# A minibinder against an Acidobacteriaceae protease

The target is a putative Zn-dependent protease from Acidobacteriaceae, possibly a single domain of it.

Target sequence: MMEVGHLCRYARRFREAQQIFQGVGALLPARDIADLGLAAVACDELKFEEAERLCRRVLHSDSRNVAAYAQLAEVQIGCNDIGSAKNTLKAARDLRPVEPLVSLVSSLQRLVDLLQKLQHAETPKLVAR

Starting binder: MKKKKTKKEKKKHKKLKKKIKQPLIKQALSFIRFFWHFGHGGFFSAKDLDNFLDKFLKSLKSL

Backbone model:
Amino acid sequence: MMEVGHLCRYARRFREAQQIFQGVGALLPARDIADLGLAAVACDELKFEEAERLCRRVLHSDSRNVAAYAQLAEVQIGCNDIGSAKNTLKAARDLRPVEPLVSLVSSLQRLVDLLQKLQHAETPKLVAR
Amino acid sequence: MKKKKTKKEKKKHKKLKKKIKQPLIKQALSFIRFFWHFGHGGFFSAKDLDNFLDKFLKSLKSL
């Protein structure tokens, strides 16, 4: 069901994705994976405050949830808060995750590093002589 | 001698560049997540992601 929810996100069927993740949350004793799905939908819809709230709710109940750190970093990248995303990904790496989460965190870190370099290159600086 | 842009021209130019780059950044996030969710059966490696990000960077620099 989580895979179907993400397919709906990629098809831009956000209402359907939301309904799938809400249904997963109603059926599971722990809501963390459903909340991360809902955070991803909110981020797709540019509702960054809602997406961050959901990620932080997961982290409140499970402060060692690397998937939640990864989703929070994605939200921060989406709203152009590259500095916070860098700190969030450092926190995820410090938890020493295993695969498949290691590759996700590393990929997001690569994107953050690239965006940070581009952001600096777009700021004009006078070259001293 | 460098030609100095006005504050208004700098803001307009920066806003246009951000508008052009935002869809590409969203696409890169979607690519990372899509292959992470659906590539775990051995079809997706860290090398494949590195190759994508290198191509993505080249696309951003050409803007």
């Amino acid at each position: 069901m989580m895979e179907v929810g993400h397919l709906c996100r990629y098809a831009r069927r956000f209402r359907e994705a939301q309904q799938i993740f809400q249904g997963v949350g109603a059926l599971l004793p722990a809501r963390d994976i459903a909340d991360l799905g809902l955070a991803a939908v909110a981020c797709d819809e540019l509702k960054f405050e809602e997406a961050e709230r959901l990620c932080r709710r997961v982290l409140h109940s499970d402060s060692r949830n690397v998937a939640a750190y990864a989703q929070l970093a994605e939200v921060q990248i989406g709203c152009n808060d590259i500095g916070s995303a860098k700190n969030t990904l450092k926190a995820a790496r410090d938890l020493r995750p295993v695969e498949p989460l290691v590759s996700l965190v590393s990929s997001l870190q690569r994107l953050v590093d690239l965006l940070q370099k581009l952001q600096h290159a777009e700021t004009p600086k006078l070259v001293a002589r | 001698m460098k030609k100095k842009k006005t504050k208004k021209e700098k803001k307009k130019h920066k806003k246009l560049k951000k508008k052009i780059k935002q869809p590409l950044i969203k696409q890169a996030l979607s690519f990372i997540r899509f292959f992470w969710h659906f590539g775990h059966g051995g079809f997706f490696s860290a090398k494949d992601l590195d190759n994508f990000l290198d191509k993505f960077l080249k696309s951003l620099k050409s803007l």

All structures here are computed, and every statement about binding is inferred from them rather than measured.

## The first helix

The first mutant, S30H + W36→A in the starting binder's first helix, increases predicted affinity. The starting design has no reliably modelled position on the target, whereas the mutant settles into one. H30 lies against the target's R9 and Y10 and hydrogen-bonds to its D44, while A36 fits against the target's S103 and L104. Histidine offers reach and a polar ring, and alanine may let the helix approach where tryptophan would crowd it, though the two effects cannot be separated. This mutant becomes the template, the best design so far, on which subsequent mutants are built and against which they are judged.

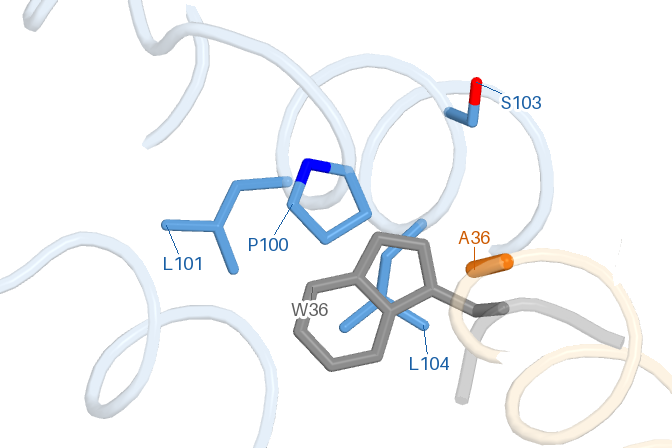
W36→A near target residues P100, S103 and L104, with the old side chain in gray, the new one in orange and the target's residues in blue. Dashes in these pictures mark polar contacts in a single prediction; the text counts only contacts that most of the models share.

With F34→Y + L60→D, predicted affinity decreases sharply and the binder's placement becomes uncertain. In the template, F34 rests against the target's Y10, and L60, on the second helix, against its L118. Both mutations add polarity to a hydrophobic contact. Aspartate beside leucine seems the harsher mismatch, but neither is tested alone.

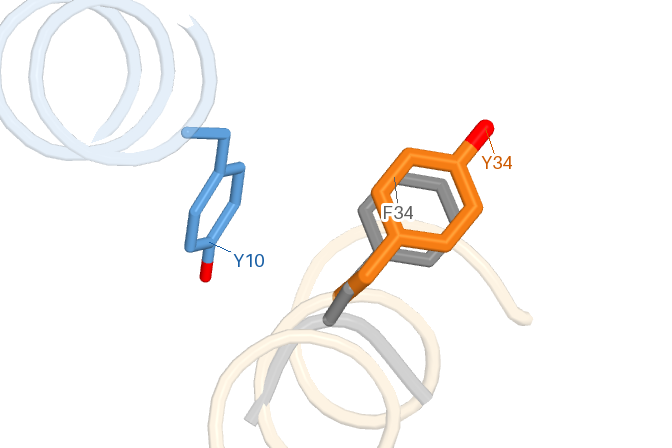
F34→Y beside the target's Y10.

Predicted affinity decreases with I25→V. The template's I25 only grazes the target's I77, yet removing one methylene group leaves the complex without a dependable arrangement. So light a contact does not explain the result.

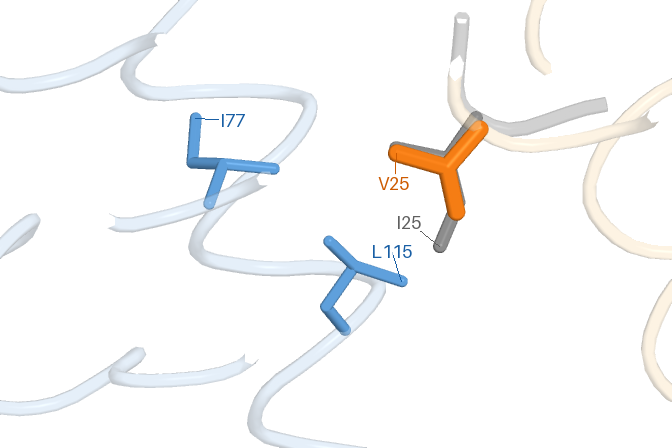
I25→V with the target's I77 and L115.

A28→E + L29→I brings a large decrease in predicted affinity, and the model no longer docks the binder with confidence. Both original residues meet the target's L111, and L29 also reaches its E74 and I77. Glutamate would put a charge on this largely nonpolar patch, while isoleucine branches closer to the backbone than leucine and may fit poorly.

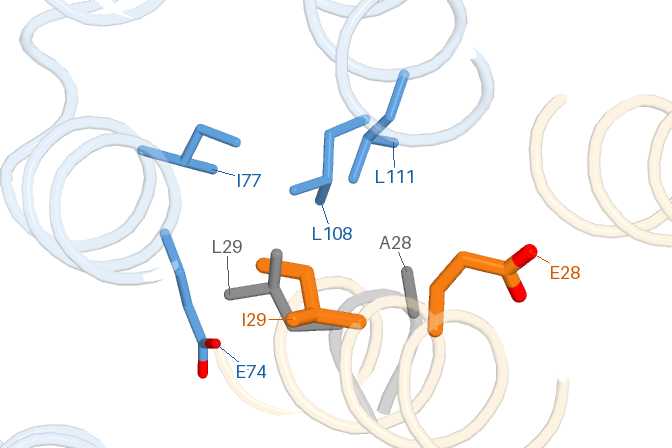
A28→E + L29→I among the target's E74, I77, L108 and L111.

For I32→M + R33→S + F38→R, predicted affinity again decreases steeply, with no defined binding mode. The template's I32 nestles among the target's S107, L108 and L111, and F38 touches its E3, L7 and Y10. R33 lies along the target's H6 and L104, hydrogen-bonds to Q71 and forms a salt bridge with E74, despite the nearby positive charge of R9. Serine is too short to reproduce that network, although the other two mutations may share the blame.

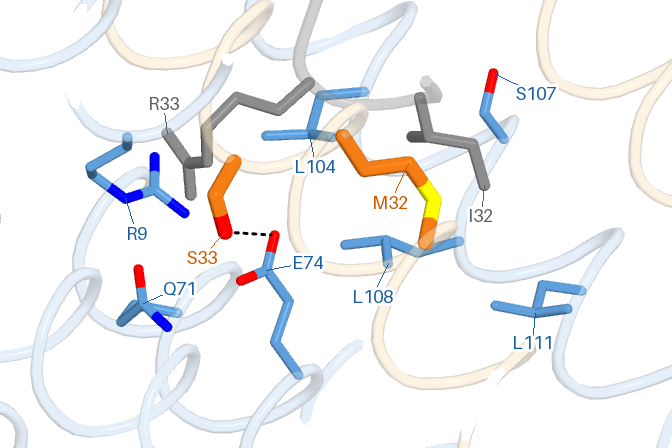
I32→M and R33→S with the target's R9, Q71, E74, L104, S107, L108 and L111.

## The two helices along the target's leucines

The mutant L29→Q + R33→Q + D50→S decreases predicted affinity and cannot be placed reliably. Glutamine makes position 29 polar where leucine covers the target's I77 and L111. The other mutations remove the charges behind two salt bridges, from binder R33 to target E74 and from binder D50, on the second helix, to target R110. Any of these losses could matter.

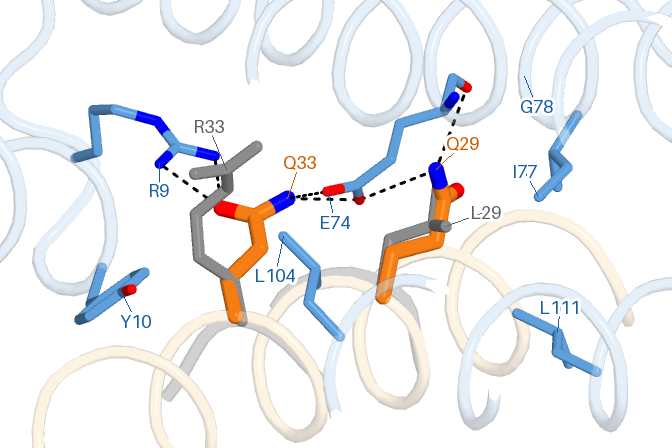
L29→Q + R33→Q near the target's R9, E74, I77, L104 and L111.

L53→Y on its own decreases predicted affinity, also leaving the docking unresolved. The template's L53 leans on the target's R110, whose long side chain offers a partly nonpolar surface. A rigid, bulkier tyrosine probably fits this space less well.

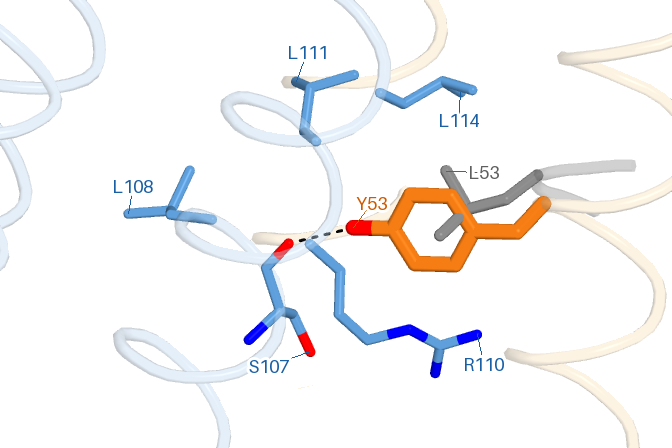
L53→Y with the target's S107, R110, L111 and L114.

## The borders of the interface

Predicted affinity increases with K26→R + H37→F, both on the first helix. K26 touches the target's D44 and hydrogen-bonds to its backbone, but sits close to the like charge of R12. R26 instead bonds to the backbone of the target's C43 and contacts C43 and L46. Where H37 only brushes the target's P100, F37 covers both P100 and L104, as suits a nonpolar ring. Either change could account for the gain, and both pass into the new template.

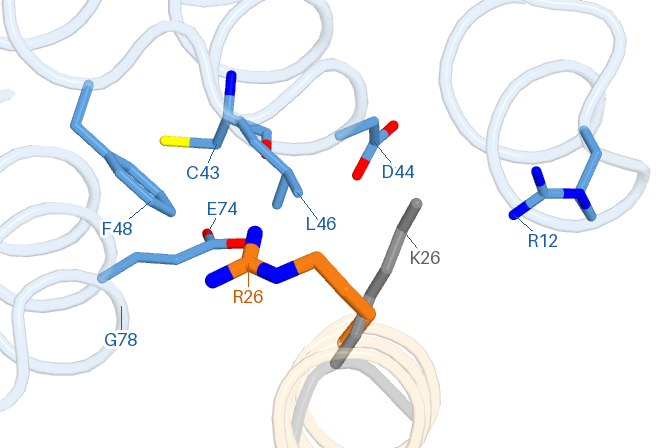
K26→R near the target's R12, C43, D44 and L46.

F38→L + L49→E decreases predicted affinity. Position 38 now has no persistent contact with the target, whichever residue it holds. On the second helix, L49 lies against the target's S107 and R110, whereas E49 hydrogen-bonds to the first and forms a salt bridge with the second. These polar bonds may not repay the loss of nonpolar surface and the cost of stripping water from glutamate, though F38→L could also act indirectly.

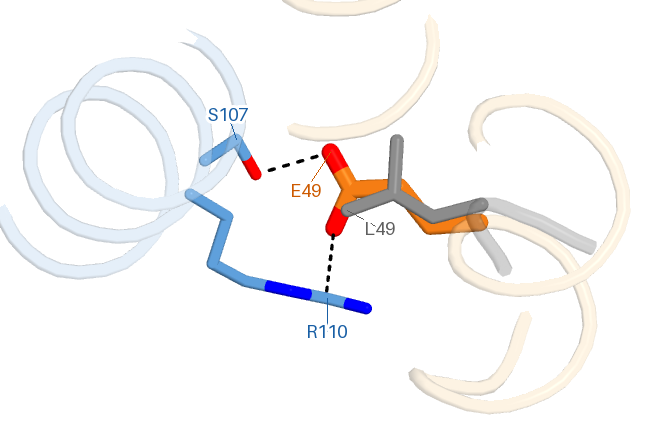
L49→E beside the target's S107 and R110.

A decrease in predicted affinity also follows D50→E + K61→W. E50 keeps the salt bridge to the target's R110 and presses against that side chain, and W61 touches the target's L118 as K61 does. However, the binder's L53 loses its contact with R110. The longer glutamate may draw the arginine away, but the tryptophan's part is unknown.

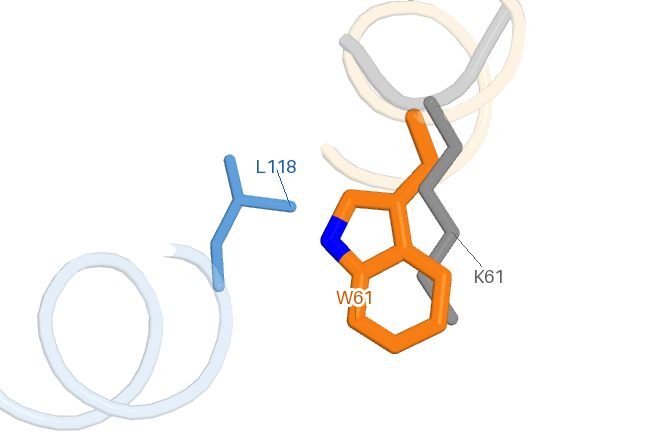
K61→W next to the target's L118.

## Beside the target's S103 and L104

With A36→R, predicted affinity decreases greatly and the binder loses its well-defined position. Alanine sits snugly against the target's S103 and L104, apparently leaving little room for a long, charged side chain. The uncertain docking of the starting design, which has tryptophan here, is consistent with a preference for a small residue.

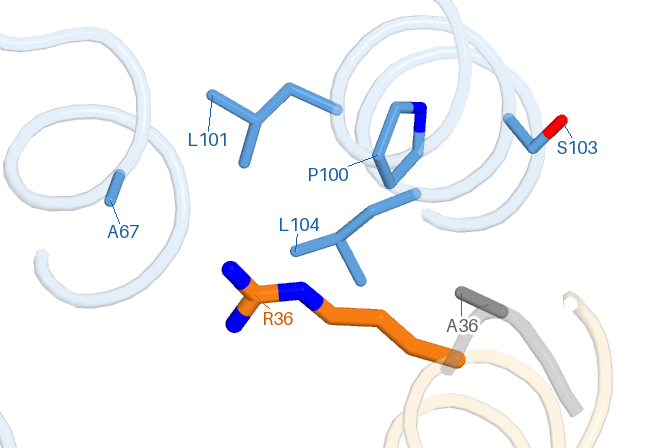
A36→R with the target's A67, P100, S103 and L104.

## Along the first helix and across to the second

The single mutation K18→R increases predicted affinity. K18 makes no lasting contact with the target, whereas R18 reaches N80 in a target loop. The charge is unchanged, so arginine's greater reach and broad, flat tip are the likely advantage. The template now carries R18.

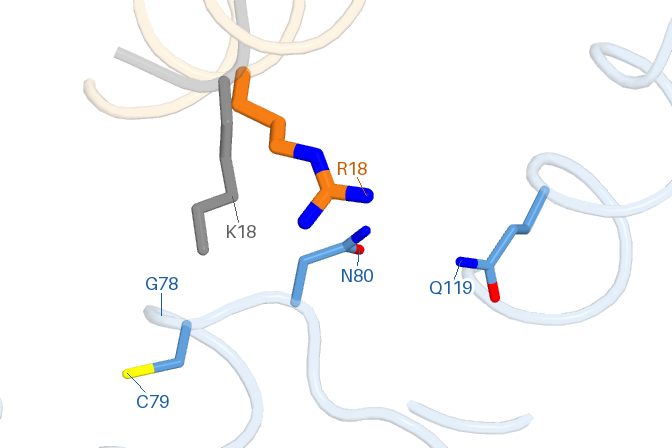
K18→R near the target's G78, C79 and N80.

Predicted affinity decreases markedly for A28→L + F56→Q. Although larger than alanine, L28 makes only a glancing contact with the target's L111. F56 spans the target's L111, L114 and L115, and Q56 holds none of them. The binder's Q22, L53 and L57 also part from the target's L46, R110 and L118, respectively, despite a new salt bridge from binder D54 to R110. Crowding at 28, lost hydrophobic cover at 56, or both may shift the helices.

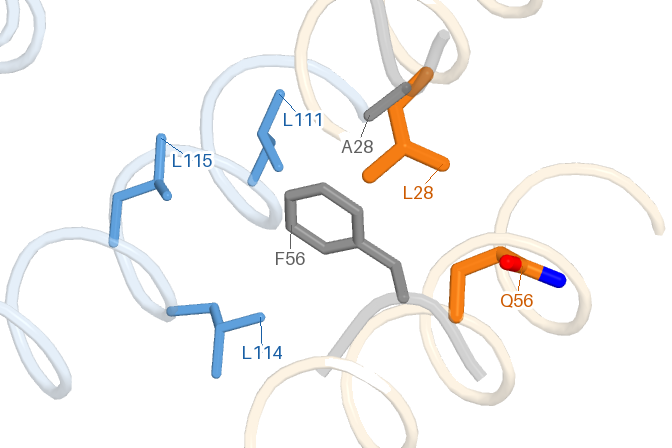
A28→L + F56→Q against the target's L111, L114 and L115.

Tried on the present template, I25→V produces a large decrease in predicted affinity. Isoleucine and valine each just skim the target's I77, so the contacts again offer no explanation.

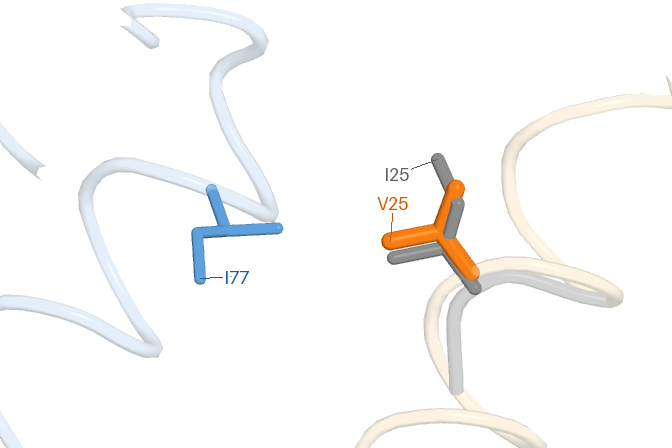
I25→V beside the target's I77.

Q22→R + P23→E + F52→Y increases predicted affinity. R22 keeps glutamine's contact with the target's L46 but gives up a hydrogen bond to the backbone of G78. Unlike P23, E23 engages the target, through a salt bridge with R12. Position 52 stays clear of the target as either residue.

Elsewhere, the binder's H30 and R33 gain contacts with the target's R9 and H6, and its R26 comes near the like charge of R12. Lost are the salt bridge from binder K21 to target E122 and the hydrogen bonds from binder R26 and H30 to target C43 and D44. The E23 salt bridge is a plausible source of the gain, as is relief from proline in a helix, but no mutant isolates either. All three mutations join the template.

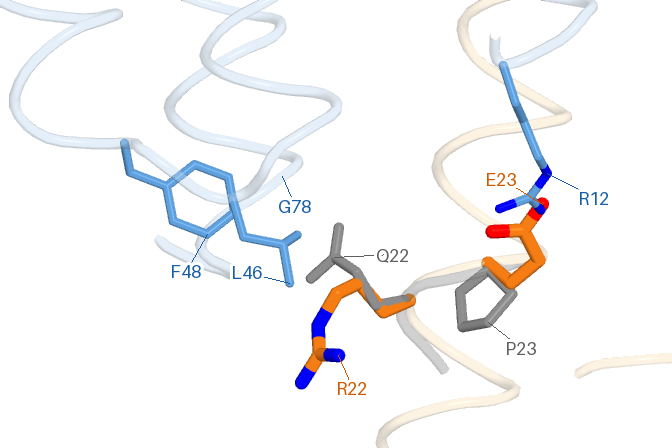
Q22→R + P23→E near the target's R12, L46 and G78.

R33→P + F37→M causes a steep decrease in predicted affinity. P33 touches the target's L104 but forfeits arginine's interactions with H6, Q71 and E74, and proline tends to distort a helix. M37 retains only the target's P100, where F37 also covers L104. The binder's F34 and H40 lose hold of the target's L7 and E99, which suggests a wider disturbance even though binder H30 regains its hydrogen bond to D44.

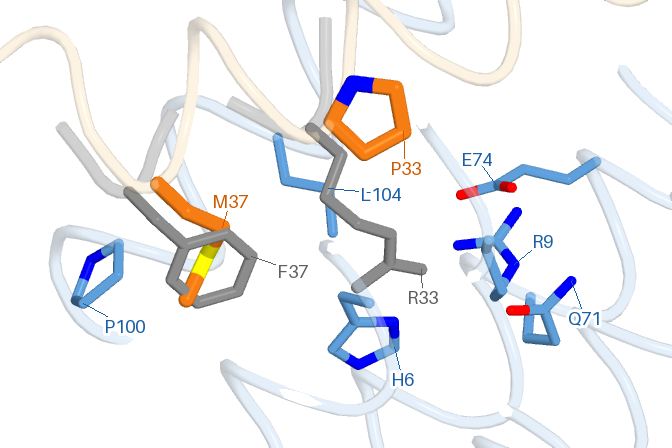
R33→P + F37→M with the target's H6, Q71, E74, P100 and L104.

## The target's L114, L115 and L118

Predicted affinity is essentially unchanged by I25→V + F56→L, and the template stays as it is. I25 now rests on the target's L115, while V25 only brushes I77 and L115. Likewise, F56 covers the target's L111 and L115, while L56 lightly touches L111 and L114. The binder's F38 gains a contact with the target's E3. Leucine may preserve enough nonpolar character at 56, but the contacts do not show why valine at 25 is tolerated here after two decreases on its own.

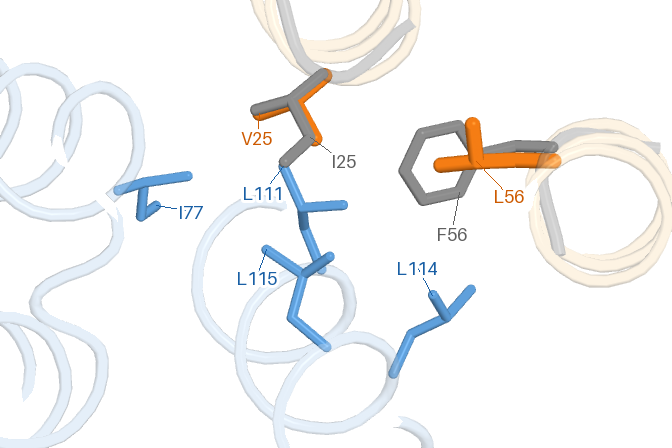
I25→V + F56→L with the target's I77, L111, L114 and L115.

L57→N leaves predicted affinity about the same and is not carried forward. L57 contacts the target's L114 and L118, and asparagine keeps only L114. The lost contact appears dispensable, perhaps because the binder's L60 and K61 also cover L118.

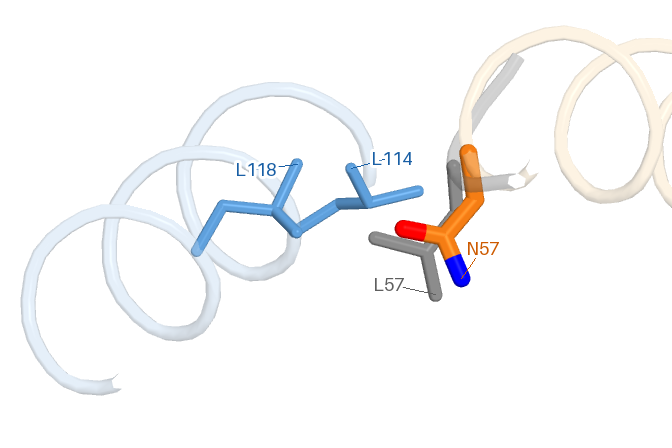
L57→N beside the target's L114 and L118.

## What the target wants from a binder

The best design carries K18→R + Q22→R + P23→E + K26→R + S30→H + W36→A + H37→F + F52→Y. Its interface is confidently modelled, and its predicted affinity is far higher than at the start.

Final binder: MKKKKTKKEKKKHKKLKRKIKRELIRQALHFIRFFAFFGHGGFFSAKDLDNYLDKFLKSLKSL

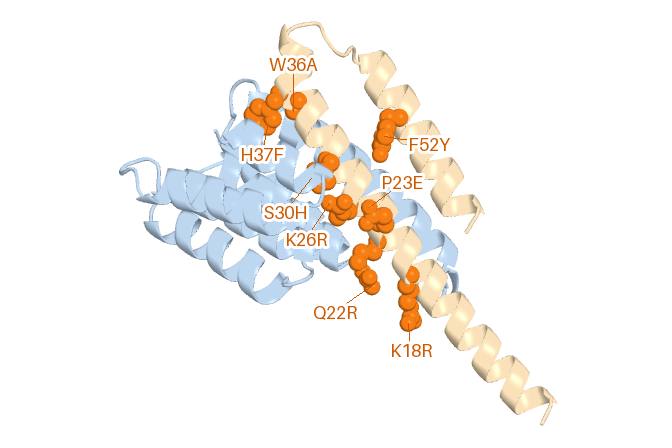
The whole final complex, with the target in pale blue, the binder in pale orange and the side chains that differ from the start as orange spheres.

The predictions favor nonpolar cover for the target's helical stretch from L104 to L118. The binder supplies it with I25, A28, L29, I32, A36 and F37 on the first helix and L49, L53, F56 and L60 on the second, while H30 and F34 meet the target's Y10. Single mutations favor alanine over arginine at 36, leucine over tyrosine at 53 and, depending on context, isoleucine over valine at 25. Position 57 tolerates asparagine.

Around this core, the favored design pairs charges: binder R33 with target E74 (plus a hydrogen bond to Q71), binder E23 with target R12, and binder D50 with target R110. Binder H40 adds a hydrogen bond to target E99. Arginine is preferred to lysine at binder position 18, although its contact with the target's N80 is not evident in the final model.

The predictions argue against bulk at binder position 36 and, with less certainty because the mutations come in groups, against enlarging A28, replacing R33, or putting polar side chains at 29, 49, 56 and 60. An added salt bridge does not by itself assure higher predicted affinity.